Side-chain swaps in a nanobody against an ankyrin repeat protein

The target was an ankyrin repeat domain-containing protein from Enterobacteriaceae, possibly a single domain of it.

Target sequence: MTPANDVLSKQISELAYKGQWEPLLNVLENYPSFINAASEKGYTPLHQAAWHGAKRPVIGKLLRMGADKTLATYNKLQTPLDIALEKNR

Starting nanobody, numbered sequentially along the chain: QVQLVETGGGLVQAGGSLRLSCAASGNFLSINTVGWFRQAPGKQRELVAAIINGVRLQYADSVKGRFTISRDNTKGSVYLQMNSLKPEDTAVYYCAAGERRSDGTTDFYWGRGTQVTVSS

Here is the predicted structure of the unmutated complex.
């Protein structure tokens, strides 16, 4: 990873971690190859959306932009769906 | 409860191969997610390879094309075939398994680890 890509990935991960969907989607529209940028623990924007219970328009936009719903986190090997199911228990 | 025991670690020269095995005790067929992680001294534990929900293979970029995860449901085992080994692959390798319960929670189990050392 180049240093500029590291900065952008951290920005995207932080916005997703904080649930700041409008700024996140704006950044991703400008840098669509980062749609699956993962935190150090393997959380992509879609994982964070599942954790936060983001509304359907946010989830749908992420999916249309190419969010990979099959990726697993590096801590518990959870997909975004696994996280959503765990949160709804 | 599931217990995981790794075997097959050891010392190998760069360019060599090793096959790690992970034996699971308990009901292995209820486990749909399995993986291998590694931790080098002074570094965070990282994902190496996983079979996610029985269907998705996921590999760290650094091992793609060199490592292969597989499972044998008859033997209740998970394997990691490691080819073209490099000194930077030196780490303790851990087997991991996830069981999703009917209430949506995931029980996650770790093995004790096996040392892999790759000499130049």
């Amino acid at each position: 990873m180049t240093p500029a890509n590291d900065v952008l990935s951290k920005q995207i991960s932080e916005l997703a971690y904080k649930g700041q969907w409008e700024p996140l989607l704006n950044v991703l529209e400008n840098y669509p190859s980062f749609i699956n940028a993962a935190s150090e623990k393997g959380y992509t924007p879609l994982h964070q959306a599942a954790w936060h219970g983001a509304k359907r328009p946010v989830i749908g936009k992420l999916l249309r932009m190419g969010a990979d719903k099959t990726l697993a986190t590096y801590n518990k090997l959870q997909t975004p769906l696994d996280i959503a199911l765990e949160k709804n228990r | 409860q599931v217990q995981l025991v790794e075997t097959g670690g050891g010392l190998v020269q760069a360019g060599g191969s090793l096959r790690l095995s992970c034996a699971a005790s308990g009901n292995f067929l209820s486990i749909n997610t399995v993986g291998w992680f590694r931790q080098a001294p002074g570094k965070q534990r990282e994902l190496v390879a996983a079979i996610i929900n029985g269907v998705r293979l996921q590999y760290a970029d650094s091992v793609k094309g060199r490592f292969t995860i597989s499972r044998d449901n008859t033997k209740g085992s998970v394997y990691l075939q490691m080819n073209s080994l490099k000194p930077e692959d030196t780490a303790v390798y851990y087997c991991a398994a996830g069981e999703r319960r009917s209430d949506g929670t995931t029980d996650f189990y770790w093995g004790r680890g096996t040392q892999v050392t790759v000499s130049s």

All structures and binding effects were computed predictions, not measurements.

Mutant 1. Swapping Arg100 to Leu in the binder was expected to lower affinity sharply. In the starting design, the first template, this CDR3 arginine lay against target Leu85, but the mutant could not be placed reliably. Leucine could in principle keep such a greasy contact, so losing a positive charge near target Asp82 may have mattered more.

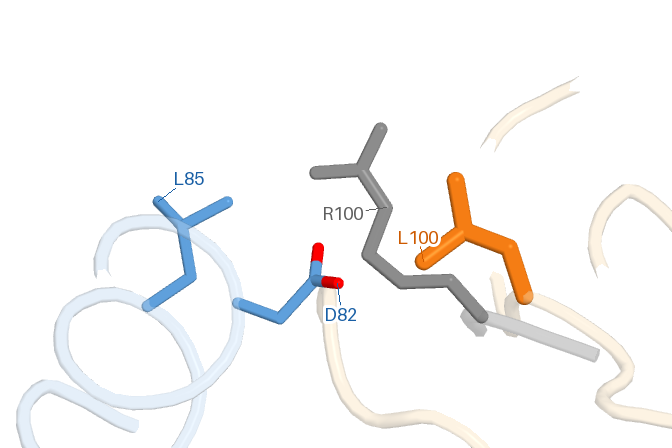
Arg100 to Leu, overlaid on the template's pose near target Asp82 and Leu85, with the old side chain gray, the new one orange and target residues blue. Each close-up shows one of several predicted models, with close polar atoms joined by dashes; the description keeps to bonds found in a majority of the models.

Mutant 2. Thr33 to Ser, Asp103 to Ser, Thr105 to Trp and Phe108 to Val raised a flag for a large predicted affinity loss. Thr33 in CDR1 had rested on target Leu77, and Phe108 in CDR3 on target Lys76 and Leu77. The other two only grazed the region of target Arg89. No dependable pose emerged. Trimming two side chains around target Leu77 was a plausible cause, though no swap was isolated.

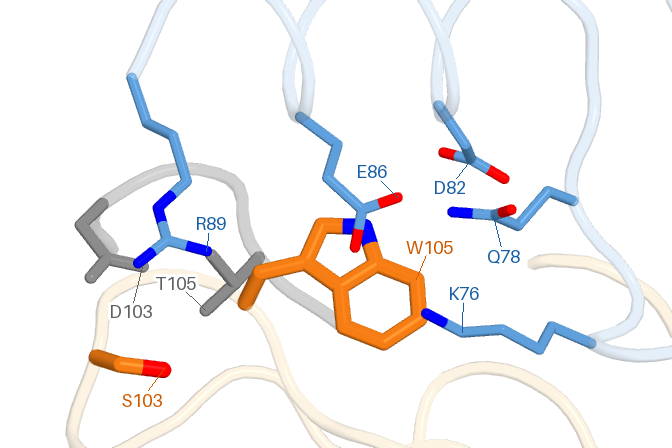
Thr105 to Trp and Asp103 to Ser, overlaid on the template's pose near target Glu86 and Arg89.

Mutant 3. Next came Phe108 to Trp, which the model suggested would greatly worsen binding. The phenyl ring had covered target Lys76 and Leu77, whereas the mutant's placement was uncertain. Tryptophan is also aromatic, so its larger double ring may simply have lacked room.

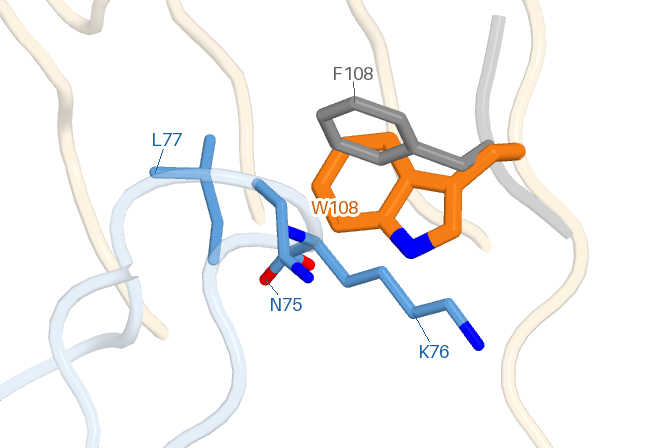
Phe108 to Trp beside target Asn75, Lys76 and Leu77.

Mutant 4. For this binder, Gly35 to Met, Asn53 to Lys, Arg56 to Gln and Phe108 to Thr were predicted to hinder binding severely. In CDR2, Asn53 had hydrogen-bonded to target Asp82, while Arg56 made a salt bridge to target Asp68 and a hydrogen bond to target Thr70. Neutral glutamine cannot form that bridge. Methionine also added bulk, and threonine removed a ring, beside target Leu77. Without a trustworthy pose, the blame could not be divided.

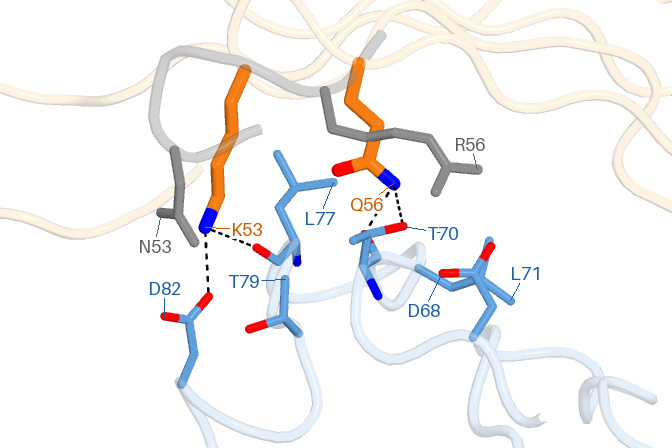
Arg56 to Gln and Asn53 to Lys near target Asp68, Thr70 and Asp82.

Mutant 5. Asn53 to Lys, Arg100 to Asn, Thr106 to Pro and Phe108 to Gly were modelled as a probable major impairment, and no clear binding mode remained. Glycine left no side chain to cover target Lys76 and Leu77, and the template's contacts from Asn53 to target Asp82 and Arg100 to target Leu85 were also at stake. Proline and glycine together could have reshaped CDR3.

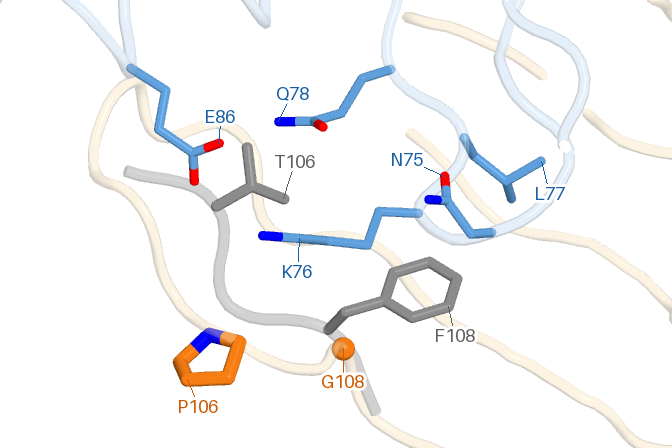
Phe108 to Gly and Thr106 to Pro, overlaid on the template's pose near target Lys76, Leu77 and Gln78.

Mutant 6. Arg56 to His, Gly104 to Leu, Thr106 to Ile and Phe108 to Tyr were expected to lower affinity. Histidine is shorter than arginine and mostly uncharged, making it an unlikely partner for target Asp68. Leucine and isoleucine put greasy bulk where the loop had skimmed a largely polar surface around target Glu86, and tyrosine added a hydroxyl near target Leu77. The pose was too uncertain to separate these effects.

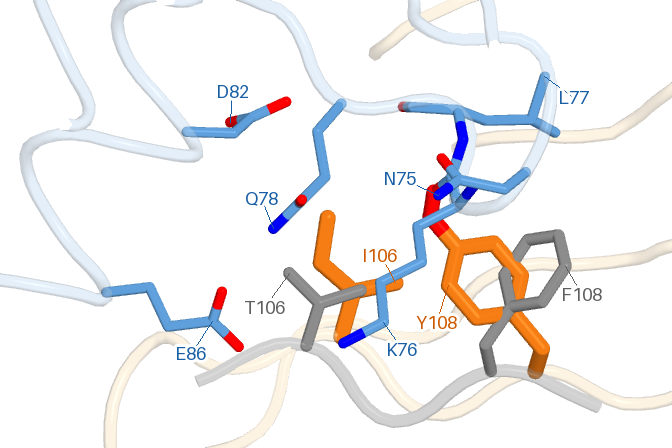
Phe108 to Tyr and Thr106 to Ile near target Lys76, Leu77, Gln78 and Glu86.

Mutant 7. Thr106 to Gln raised a flag for a predicted affinity gain. Threonine had brushed target Lys76, Gln78 and Glu86, and the longer glutamine brushed target Lys76, Leu77 and Asp82. Elsewhere, Asn53 lost its hydrogen bond to target Asp82, Arg100 left target Leu85, and Arg101 approached the like-charged target Arg89. These changes did not readily explain the gain. This mutant became the template.

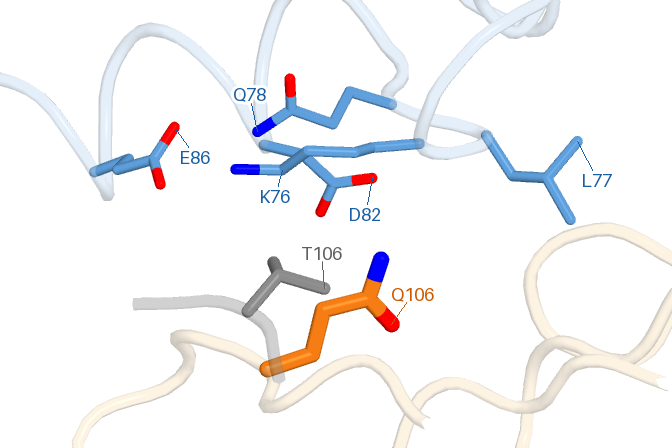
Thr106 to Gln among target Lys76, Leu77, Gln78, Asp82 and Glu86.

Mutant 8. Then came Ile52 to Val with Gln106 to Asn, which tended to worsen predicted binding. Ile52 in CDR2 had spanned target Ala72 and Leu77, but valine reached only Ala72. Asn106 made just glancing contacts, and Thr105 came away from target Arg89. Each swap shortened a side chain by one carbon, and either could have been responsible.

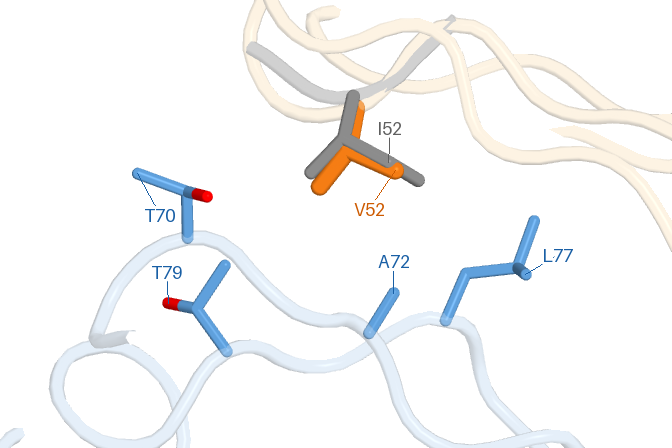
Ile52 to Val near target Ala72 and Leu77.

Mutant 9. For this binder, Arg56 to Ile was predicted to hinder binding greatly. Isoleucine still leaned on target Thr70, but lost the hydrogen bond to it, the salt bridge to target Asp68 and the contact with target Leu71. Ile52 also slipped off target Leu77, and Gln58 off target Ala72. Arginine's long, charged side chain apparently anchored this side of the interface.

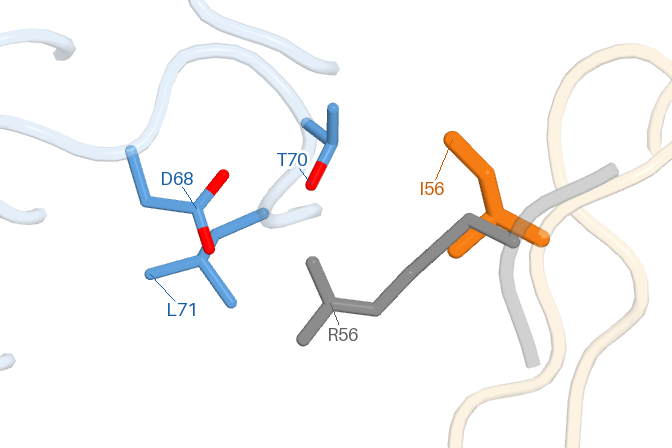
Arg56 to Ile beside target Asp68, Thr70 and Leu71.

Mutant 10. Gly35 to Leu, Ala50 to Leu, Ile52 to Leu and Arg100 to Tyr were modelled as a probable severe impairment, with no reliable pose. The first three positions all bordered target Leu77, where the added bulk may have caused crowding. In this template Arg100 formed a salt bridge with target Asp82, which tyrosine could not replace.

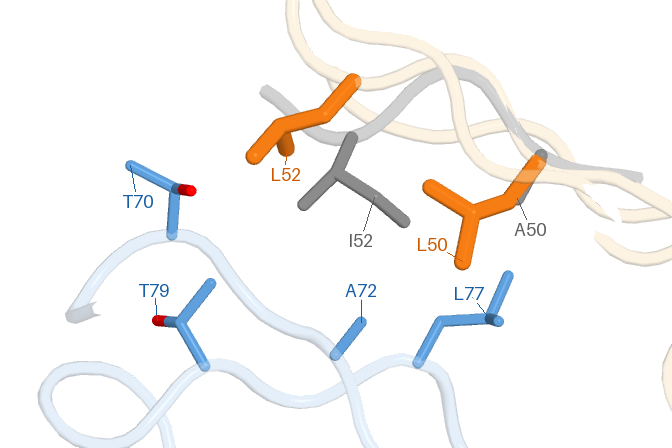
Ile52 to Leu and Ala50 to Leu, overlaid on the template's pose near target Ala72 and Leu77.

Mutant 11. Swapping Asn53 to Thr in the binder was expected to lower affinity. Asparagine had lightly touched target Thr79 and Asp82, while threonine touched only Thr79. Shorter polar reach may have mattered, though so faint a contact was a thin explanation.

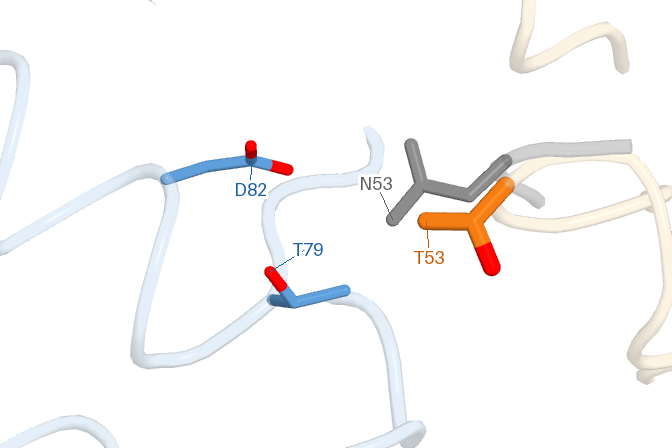
Asn53 to Thr near target Thr79 and Asp82.

Mutant 12. Leu29 to Ala with Phe108 to Leu raised a flag for a predicted affinity gain. Position 29 in CDR1 had no lasting target contact before or after. Leu108 stayed on target Lys76 but gave up the ring's contact with target Leu77. A smaller, more flexible hydrophobic group may have fitted more easily, but the contacts did not show why, and neither swap was tested alone. Both entered the template.

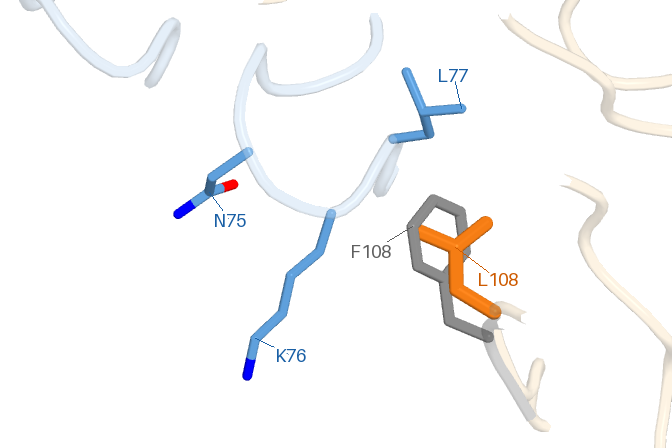
Phe108 to Leu beside target Lys76 and Leu77.

Mutant 13. Next was Thr105 to Gly, which tended to worsen predicted binding. In this template the CDR3 threonine sat against target Leu85, whereas glycine merely skimmed target Glu86. The likely cost was leaving that leucine less covered.

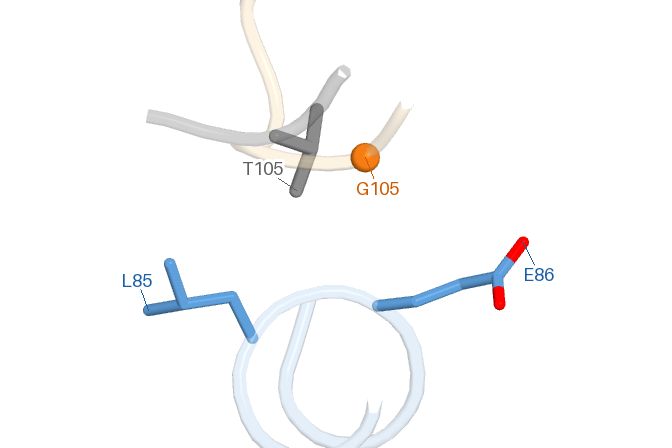
Thr105 to Gly near target Leu85 and Glu86.

Mutant 14. For this binder, Ile52 to Val, Gly98 to Lys, Arg100 to Leu and Thr105 to Gly were predicted to help binding greatly. Gly98 in CDR3 had made no stable contact, but lysine lay along target Leu77 and Gln78 and took over Arg100's salt bridge to target Asp82. Leu100 in turn covered target Leu85, as Thr105 had done. Gln106 gained hydrogen bonds to target Gln78 and the backbone of target Asp82, although Val52 and Ala50 lost touch with target Leu77.

The swaps at 100 and 105 had each scored poorly alone. Here they seemed to complete an exchange of roles, with lysine supplying the charge and leucine the hydrophobic cover, though no single swap could be credited. All four entered the template.

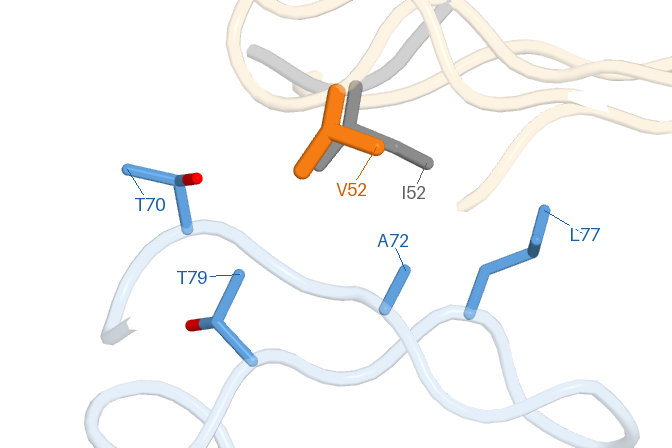
Ile52 to Val near target Thr70, Ala72, Leu77 and Thr79.

Mutant 15. Gln58 to Phe with Lys98 to Trp was modelled as a probable major impairment. Gln58 in CDR2 had rested on target Leu71 and Ala72, hydrogen-bonding to the latter's backbone, and Lys98 had paired with target Asp82. The rings could reproduce neither that bond nor the salt bridge, which may explain why no convincing pose was found.

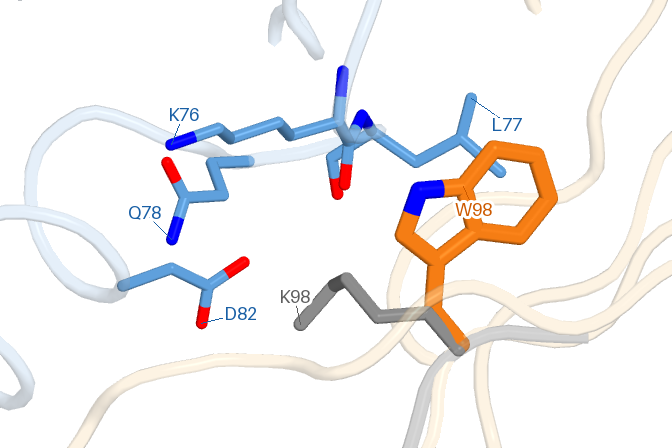
Lys98 to Trp, overlaid on the template's pose near target Leu77, Gln78 and Asp82.

Mutant 16. Asp103 to Tyr with Gly105 to Leu was expected to lower affinity sharply. Both positions had grazed target Arg89, and neither new side chain found a steady partner. Lys98 gained hydrogen bonds to the target backbone and Ala50 regained target Leu77, but Leu100 left target Leu85, Lys98 left target Gln78, and Gln58 left target Leu71. Bulk at the CDR3 tip may have displaced the loop.

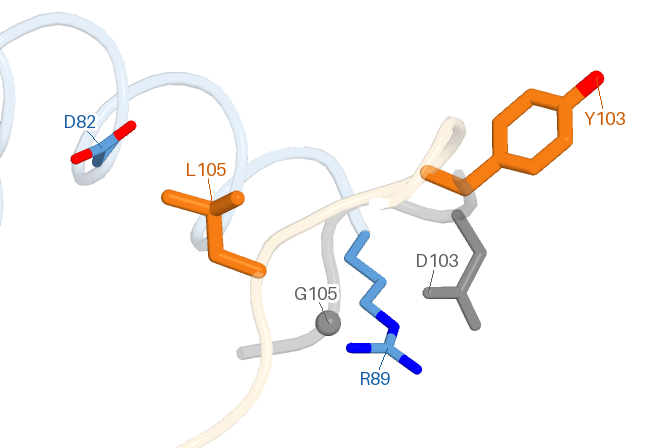
Gly105 to Leu and Asp103 to Tyr near target Asp82 and Arg89.

Mutant 17. Gly105 to Ser raised a flag for a predicted affinity loss. Serine brushed target Glu86 instead of Arg89. Lys98 and Gln106 gained hydrogen bonds involving backbone atoms, but Lys98 no longer lay along target Leu77 and Gln78, and Leu100 again left target Leu85. In this version of the loop, even a small side chain at 105 seemed to disturb packing that extra hydrogen bonds did not repay.

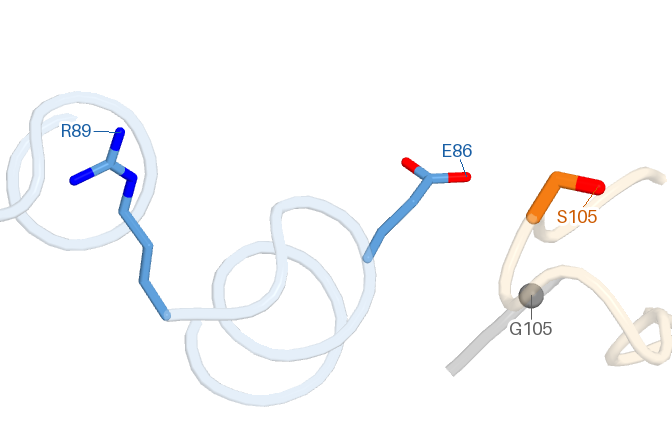
Gly105 to Ser near target Glu86 and Arg89.

Mutant 14 was the best overall, with a confidently modelled interface and much better predicted binding than the start. It carried Leu29 to Ala, Ile52 to Val, Gly98 to Lys, Arg100 to Leu, Thr105 to Gly, Thr106 to Gln and Phe108 to Leu.

Final sequence: QVQLVETGGGLVQAGGSLRLSCAASGNFASINTVGWFRQAPGKQRELVAAIVNGVRLQYADSVKGRFTISRDNTKGSVYLQMNSLKPEDTAVYYCAAKELRSDGGQDLYWGRGTQVTVSS

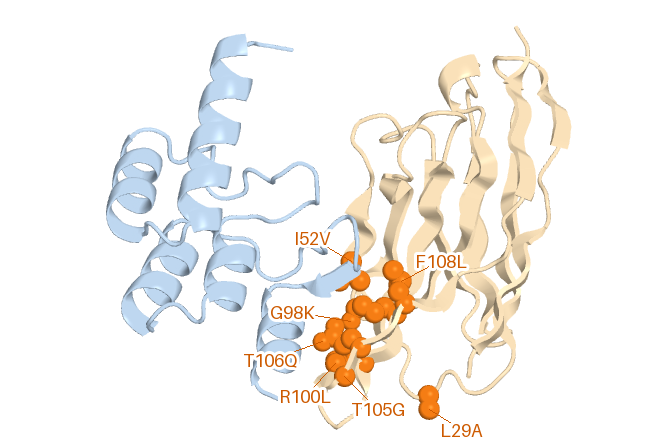
The final complex, with the target pale blue, the binder pale orange and side chains that differ from the start as orange spheres.

Taken together, the predictions favored a snug, mostly hydrophobic cradle for target Leu77, built from binder Thr33, framework Phe37 and Leu47, and Leu108, which touched it in the final model. Leu47 also covered target Tyr74, and Val52 covered target Ala72. Around this they favored two positive anchors, Arg56 for target Asp68 and Lys98 for target Asp82, and two long, neutral hydrogen-bonding side chains, Gln58 for the backbone of target Ala72 and Gln106 for target Gln78 and the Asp82 backbone. Target Leu85 was best served by leucine at 100 and glycine at 105, in the combination that included Lys98. The predictions disfavored removing either positive anchor without a replacement, crowding target Leu77 with larger side chains, and adding bulk at the CDR3 tip.